A binder to this site on the large ribosomal subunit protein uL30 of Metallosphaera sedula faced a mixed chemical problem: aromatic rings lay among charged and polar side chains, and covering the former risked stripping water from the latter. Binding effects described here were predicted by computer, as were the structures, and none was measured.

The target sequence was: MSSILIVRIRGSASTPWDLQEVLEMLRLSKQYSAMVYPKQDDIVGMVRKVQSYVTWGELNMDGAKALMARIETVKGALDQSFIEKELGLSTEDFIKKLVDGELKLNSIPSIKLPIRLHPPRKGFKGKINSFIGSGGELGYRGEKINELVRRMV

The starting nanobody was: EVQLVESGGRLVRTGGSLRLSCAASGLTVSDYQMSWFRQAPGKEREVVADIFPGSDLTWHADFVKGRFTISRDNAKNTVYLQMNSLKPEDTAVYYCARVIPTPGGQYYHWGQGTQVTVSS

This is the structural model for those sequences.
Amino acid sequence: MSSILIVRIRGSASTPWDLQEVLEMLRLSKQYSAMVYPKQDDIVGMVRKVQSYVTWGELNMDGAKALMARIETVKGALDQSFIEKELGLSTEDFIKKLVDGELKLNSIPSIKLPIRLHPPRKGFKGKINSFIGSGGELGYRGEKINELVRRMV
Amino acid sequence: EVQLVESGGRLVRTGGSLRLSCAASGLTVSDYQMSWFRQAPGKEREVVADIFPGSDLTWHADFVKGRFTISRDNAKNTVYLQMNSLKPEDTAVYYCARVIPTPGGQYYHWGQGTQVTVSS
């Protein structure tokens, strides 16, 4: 099993209501919000509908480690103490389970979601209203999502 | 000018197989999310399958899983839908489409469609 990282890169202005509902179900209502989900057909089925607002791909260890800096809990920033005491995991095991899709962040009530990212350092290389294949930033980018998120933490 | 031309639709018996083709001009199919949709008489268009840009990653609707397979041949700039184990409820006009992001949203660019009829 694996996981996907989905990052909202276009804002809400002019979003059709039906697409906004899908984005809300994914917890991606605001620009630069991010979510990690297990790579499952129902999730891909939702993402396919909103490809013009997000970029996404398979999360790896490097991306997951970067995301740790941006995860917040009800008690403050996610840290080793929280993971050990509240979840019963080592930090390394937490990251591995997140990458492998075994851990669902949205099933942990004390973790604040969505993950909030900064705009990427040095900006986007392409247009935010075109697909990656057409010189843009939108849509599926595979493991290249991990390079992007490292510039957004 | 972008054109998507579907072909391969015909009458087949229940349990039969058929491959649909979508030849594209004015675009490179690997650069876009490409989709197959279908529309039965009196019903709204519904998505059948997607193939995502820059990869072989695909998605199939539950009602066709295990029976239909979307694929792409980049050298021929063509998207395919292989349909196996056909049922009468698969009777529809099948459309090839691509997603076009716009400043205000997104929309689908549709082909003309190809008729598939599955007889009992």

Numbering ran sequentially along each chain, not by an antibody scheme. Initially, the binder's CDR2 and nearby framework lay against target D41, V44, R48, W56 and Y140, while CDR3 reached target R10, S52 and F131. Each mutant was made from, and compared with, the best design so far, called the current lead.

The first mutant combined D to Y at position 31 (CDR1), F to I at position 52 (CDR2) and T to Y at position 102 (CDR3), and scored far below the start. Binder F52 had rested against target V44, R48, Q51 and W56, while D31 met target G133 and the T102 backbone hydrogen-bonded to target R10. The mutant could not be placed reliably, and no single change could be blamed.

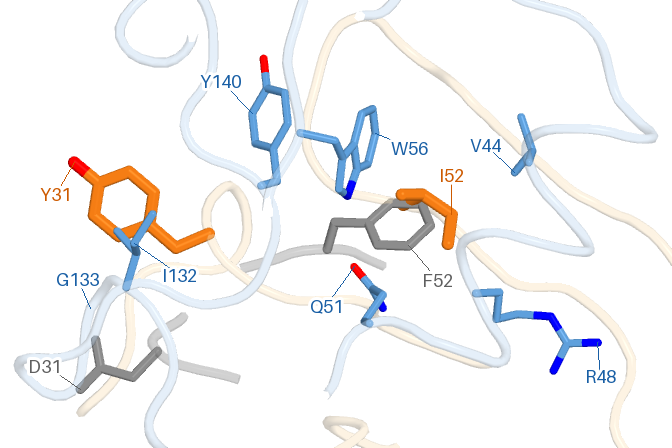
F to I at position 52 and D to Y at position 31 (old side chains gray, new orange), with target residues including V44, W56 and G133 in blue. Only one of the repeated predictions is pictured each time, with dashes for its possible hydrogen bonds; the description keeps to bonds found in a majority of the models.

Pairing L to Y at position 57 (CDR2) with Q to E at position 106 (CDR3) was expected to hurt greatly. Binder L57 had covered target W56 and Y140, and Q106 had hydrogen-bonded to target K49 and S52. No dependable binding mode emerged. Glutamate cannot donate hydrogen bonds as glutamine does, although the bulkier tyrosine may also have mattered.

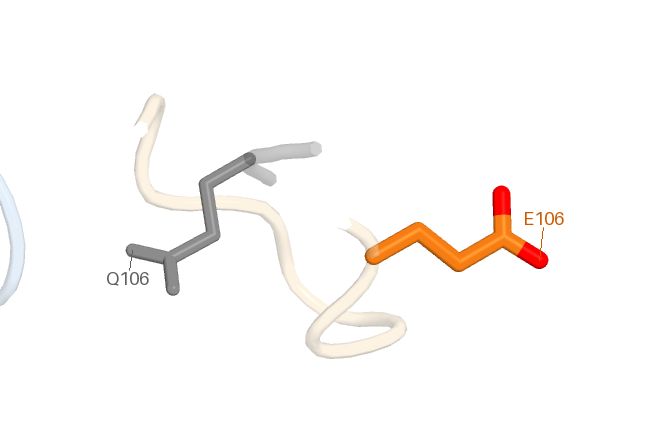
Q to E at position 106, with the old binder overlaid on the new pose.

With T to V at position 102, the modelled interaction stayed about level, and the change was not kept. The backbone hydrogen bond to target R10 gave way to glancing contact with R10 and S52, and the binder shifted, losing contacts made by its Q33 and F52. The threonine hydroxyl appeared dispensable.

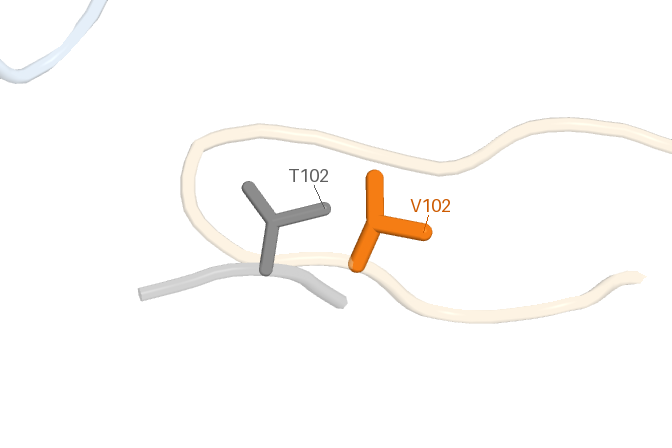
T to V at position 102.

A CDR3 mutant carrying V to T at position 99, P to V at position 101 and Q to L at position 106 was expected to be a stronger binder and became the current lead. T99 stayed against target F131, while V101 kept target S52 and F131 and exchanged L138 for S130. L106 gave up glutamine's hydrogen bonds and settled against target Q51 and F131. Nonpolar cover for that ring may have outweighed the lost bonds, including one from binder Q33, but the changes were not separated.

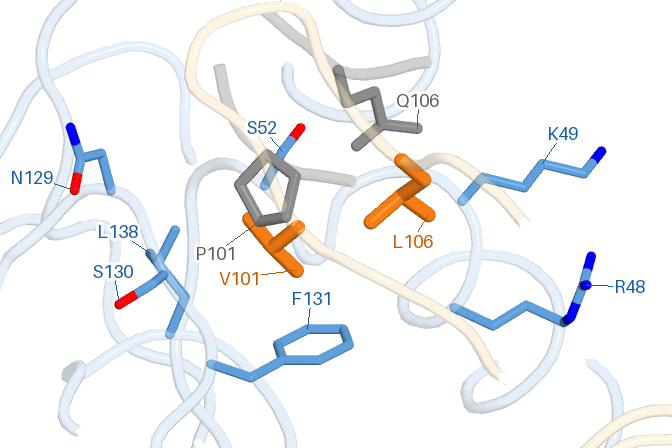
Q to L at position 106 and P to V at position 101, near target S52, S130 and F131.

After V to F at position 101, the modelled interaction got much weaker. Valine had fitted against target S52, S130 and F131, whereas phenylalanine reached only F131. The binder moved, breaking its K65 salt bridge to target D41 and its P103 backbone hydrogen bond to target R10. The ring was probably too large for this space.

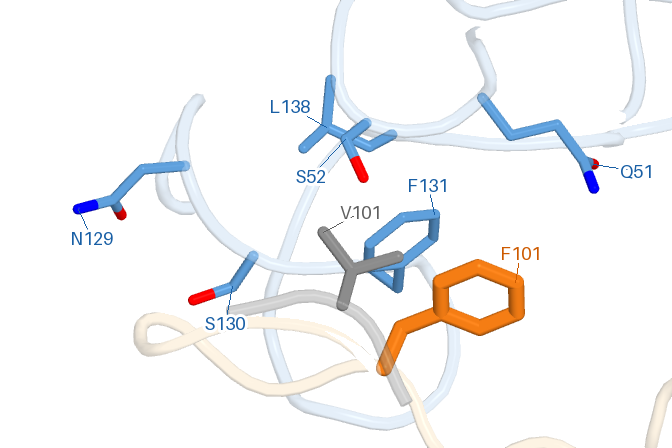
V to F at position 101, beside target S52, S130 and F131.

Together, S to G at position 55 (CDR2), V to Y at position 101 and T to F at position 102 scored far below the current lead. Binder S55 had leaned on target Y140, and T102 had only brushed target R10. No trustworthy complex was obtained. A ring at position 101 was again a plausible cause, though not an isolated one.

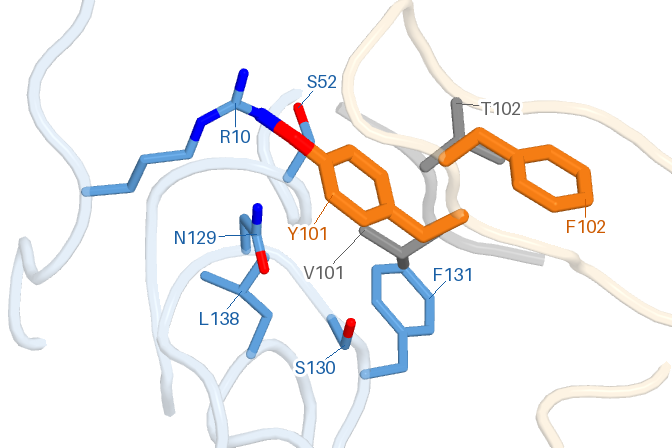
V to Y at position 101 and T to F at position 102, with target R10, S52 and F131.

The combination of S to R at position 30 (CDR1) and I to L at position 100 (CDR3) was expected to help slightly, and both changes were carried forward. Neither original residue had touched the target consistently. R30 did not either, and L100 merely grazed target F131 and S134, so the contacts offered little explanation.

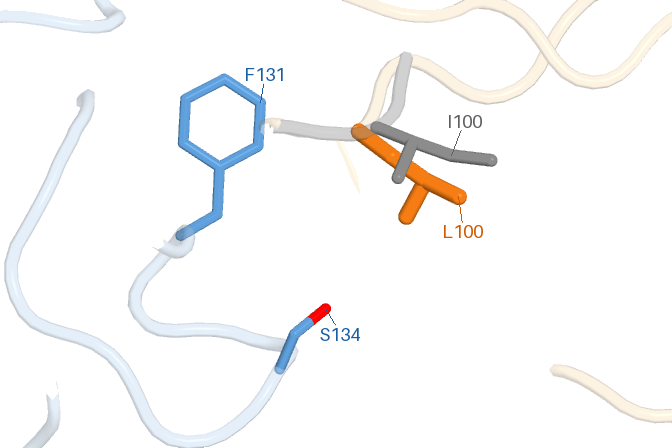
I to L at position 100, near target F131 and S134.

Changing Y to N at position 32, in CDR1, made the modelled interaction stronger, and this mutant became the current lead. Tyrosine had skimmed target G133 and S134, while asparagine made no lasting contact. The gain was therefore not explained by any new interaction, though a smaller polar residue may have suited the loop at the interface rim.

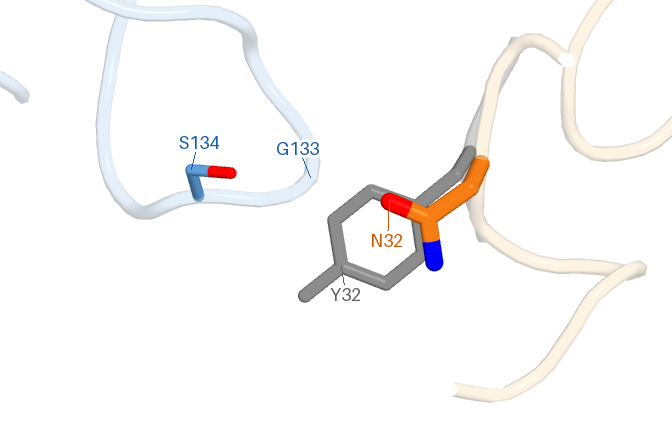
Y to N at position 32, with target G133 and S134.

The mutant with F to R at position 52 was expected to be a much weaker binder. In the current lead, this phenylalanine sat among target V44, W56 and Y140. With arginine, no convincing arrangement was found, presumably because a flexible, charged side chain matched that hydrophobic patch poorly.

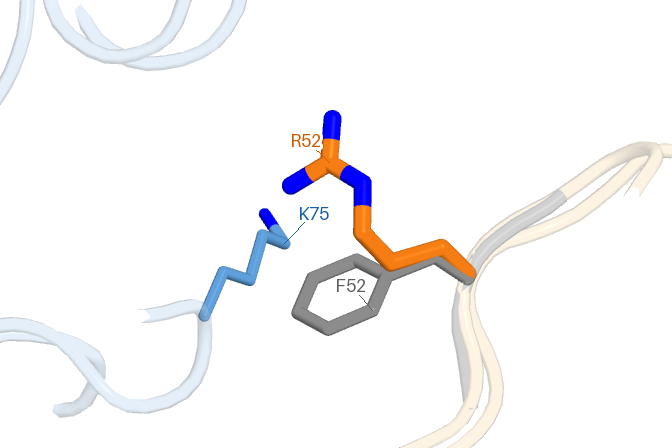
F to R at position 52, with target K75 and the old binder overlaid on the new pose.

Reverting L to I at position 100 scored about the same as the current lead, so leucine stayed. Isoleucine still grazed target F131 but not S134, and binder V101 lost target S130. The choice between these isomers seemed to matter little.

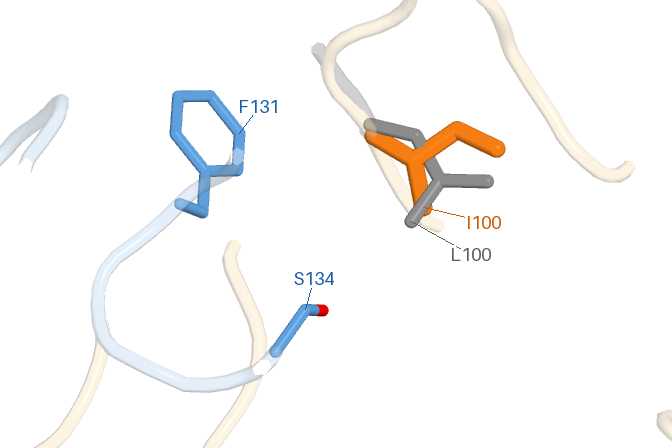
L to I at position 100, beside target F131 and S134.

Combining D to N at position 31, Q to H at position 33 (CDR1) and T to W at position 99 was expected to hurt severely. N31 brushed target G133, H33 preserved the hydrogen bond to target Q51 and added F131, and W99 extended beyond target F131 to R48 and Q51. Although binder V101 lost target S130, contacts mostly grew and did not explain the result. Crowding by the larger side chains was one possibility.

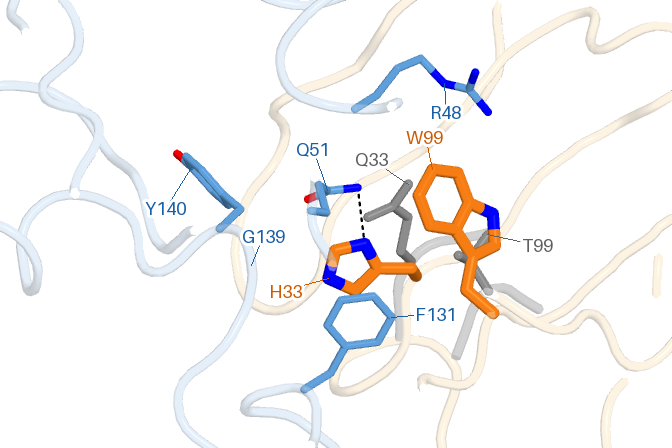
Q to H at position 33 and T to W at position 99, with target R48, Q51 and F131.

With L to I at position 57, the modelled interaction got weaker. Isoleucine retained leucine's contacts with target K39, W56 and Y140 and added E58. Since no partner was lost, the cause was unclear, but branching nearer the backbone may have fitted the aromatic surface less well.

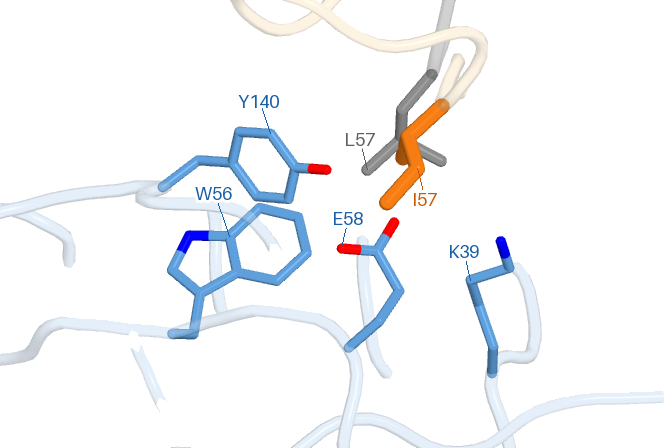
L to I at position 57, among target K39, W56, E58 and Y140.

A mutant joining P to M at position 53 (CDR2), L to I at position 57 and V to S at position 101 scored far below the current lead. M53 kept target Y140 and gained F131, but I57 lost target K39 and W56. S101 traded contact with target S130 for a hydrogen bond to the N129 backbone, and binder T99 left target F131. The new contacts apparently did not repay the lost packing.

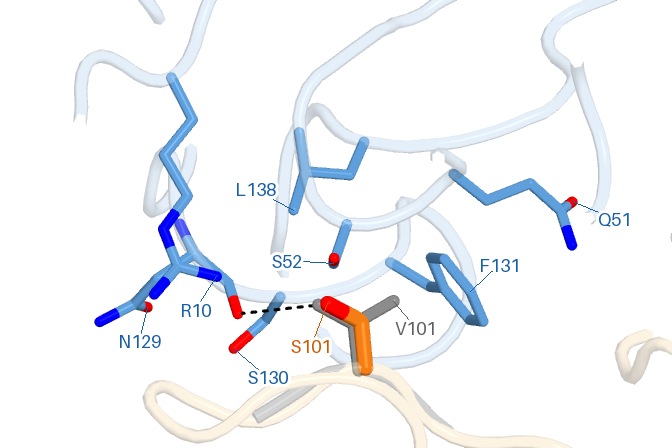
V to S at position 101, near target S52, N129 and F131.

Changing Q to F at position 33 was expected to give a far weaker binder. Glutamine had hydrogen-bonded to target Q51, and the mutant had no well-defined placement. Phenylalanine could not supply that bond, and its bulk may have added to the cost.

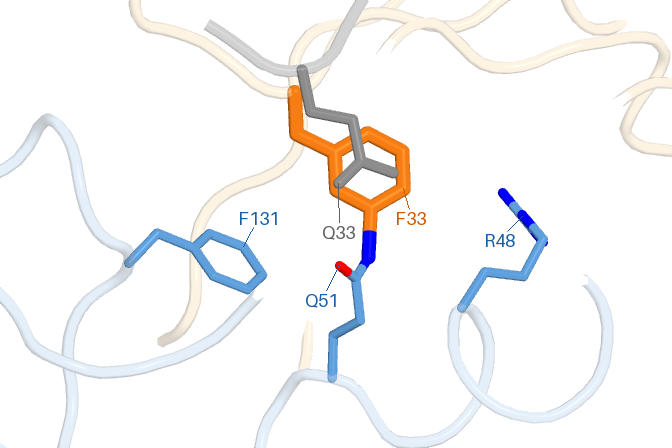
Q to F at position 33, with target R48, Q51 and F131.

The modelled interaction got much weaker with D to Y at position 50 (CDR2) and L to Q at position 106. Binder D50 had formed a salt bridge with target R48, while L106 by then only skirted target residues such as Q51 and F131. The mutant's position on the target was uncertain. Because the starting design had accommodated Q106, replacing the aspartate was the likelier cause.

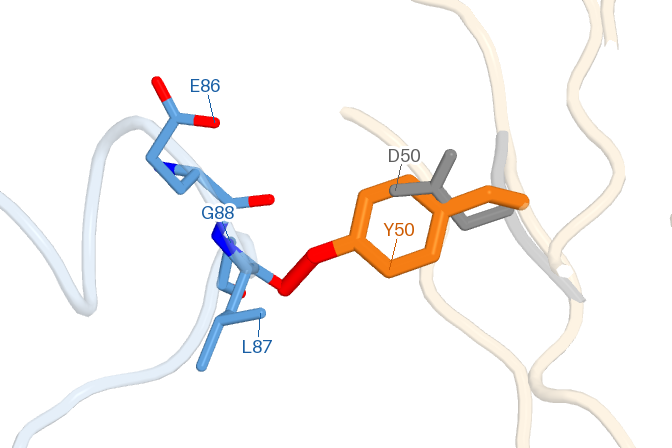
D to Y at position 50, with target E86, L87 and G88 and the old binder overlaid on the new pose.

The change of F to L at position 52 was expected to hurt greatly. The ring had spanned target V44, W56 and Y140, and leucine yielded no reliable complex. Taken with the isoleucine and arginine mutants, this suggested a need for a broad aromatic face beyond hydrophobicity alone.

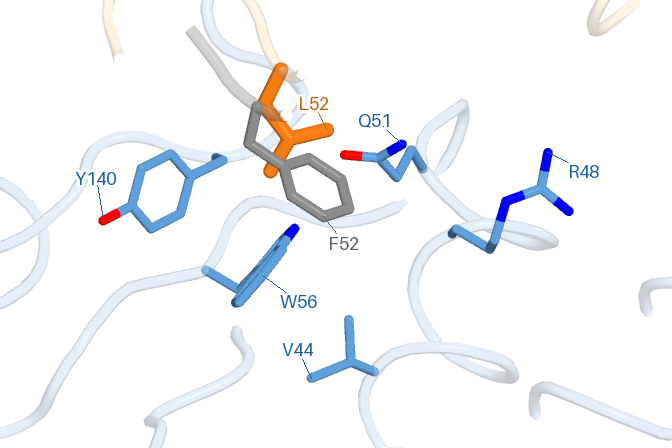
F to L at position 52, near target V44, W56 and Y140.

The best design overall thus carried R30, N32, T99, L100, V101 and L106. It was expected to be a much stronger binder than the start, and its interface was predicted with confidence.

Its sequence was: EVQLVESGGRLVRTGGSLRLSCAASGLTVRDNQMSWFRQAPGKEREVVADIFPGSDLTWHADFVKGRFTISRDNAKNTVYLQMNSLKPEDTAVYYCARTLVTPGGLYYHWGQGTQVTVSS

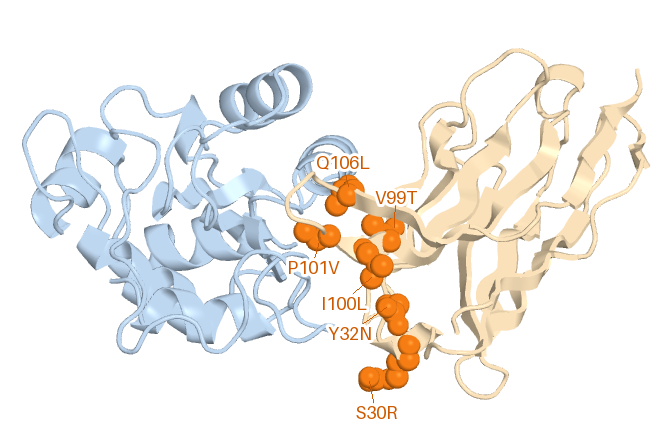
The final complex, with the target pale blue, the binder pale orange and side chains that differ from the start as orange spheres.

The predictions favored a binder that kept aromatic F52 against target V44, W56 and Y140, with leucine preferred to isoleucine at position 57. They also favored matched polar partners: acidic D50 for target R48 and hydrogen-bonding Q33 for target Q51. Binder W59 and K65 engaged the target helix around D41, although neither was varied. In CDR3, the preferred combination was compact T99 and V101 against target F131, together with L106, while the P103 backbone bonded to target R10. At the rim, asparagine was preferred to tyrosine at position 32, and conservative changes at positions 100 and 102 made little difference. The predictions argued against phenylalanine at positions 33 and 101, against aliphatic or charged replacements at position 52, and against assuming that added contacts meant a better fit.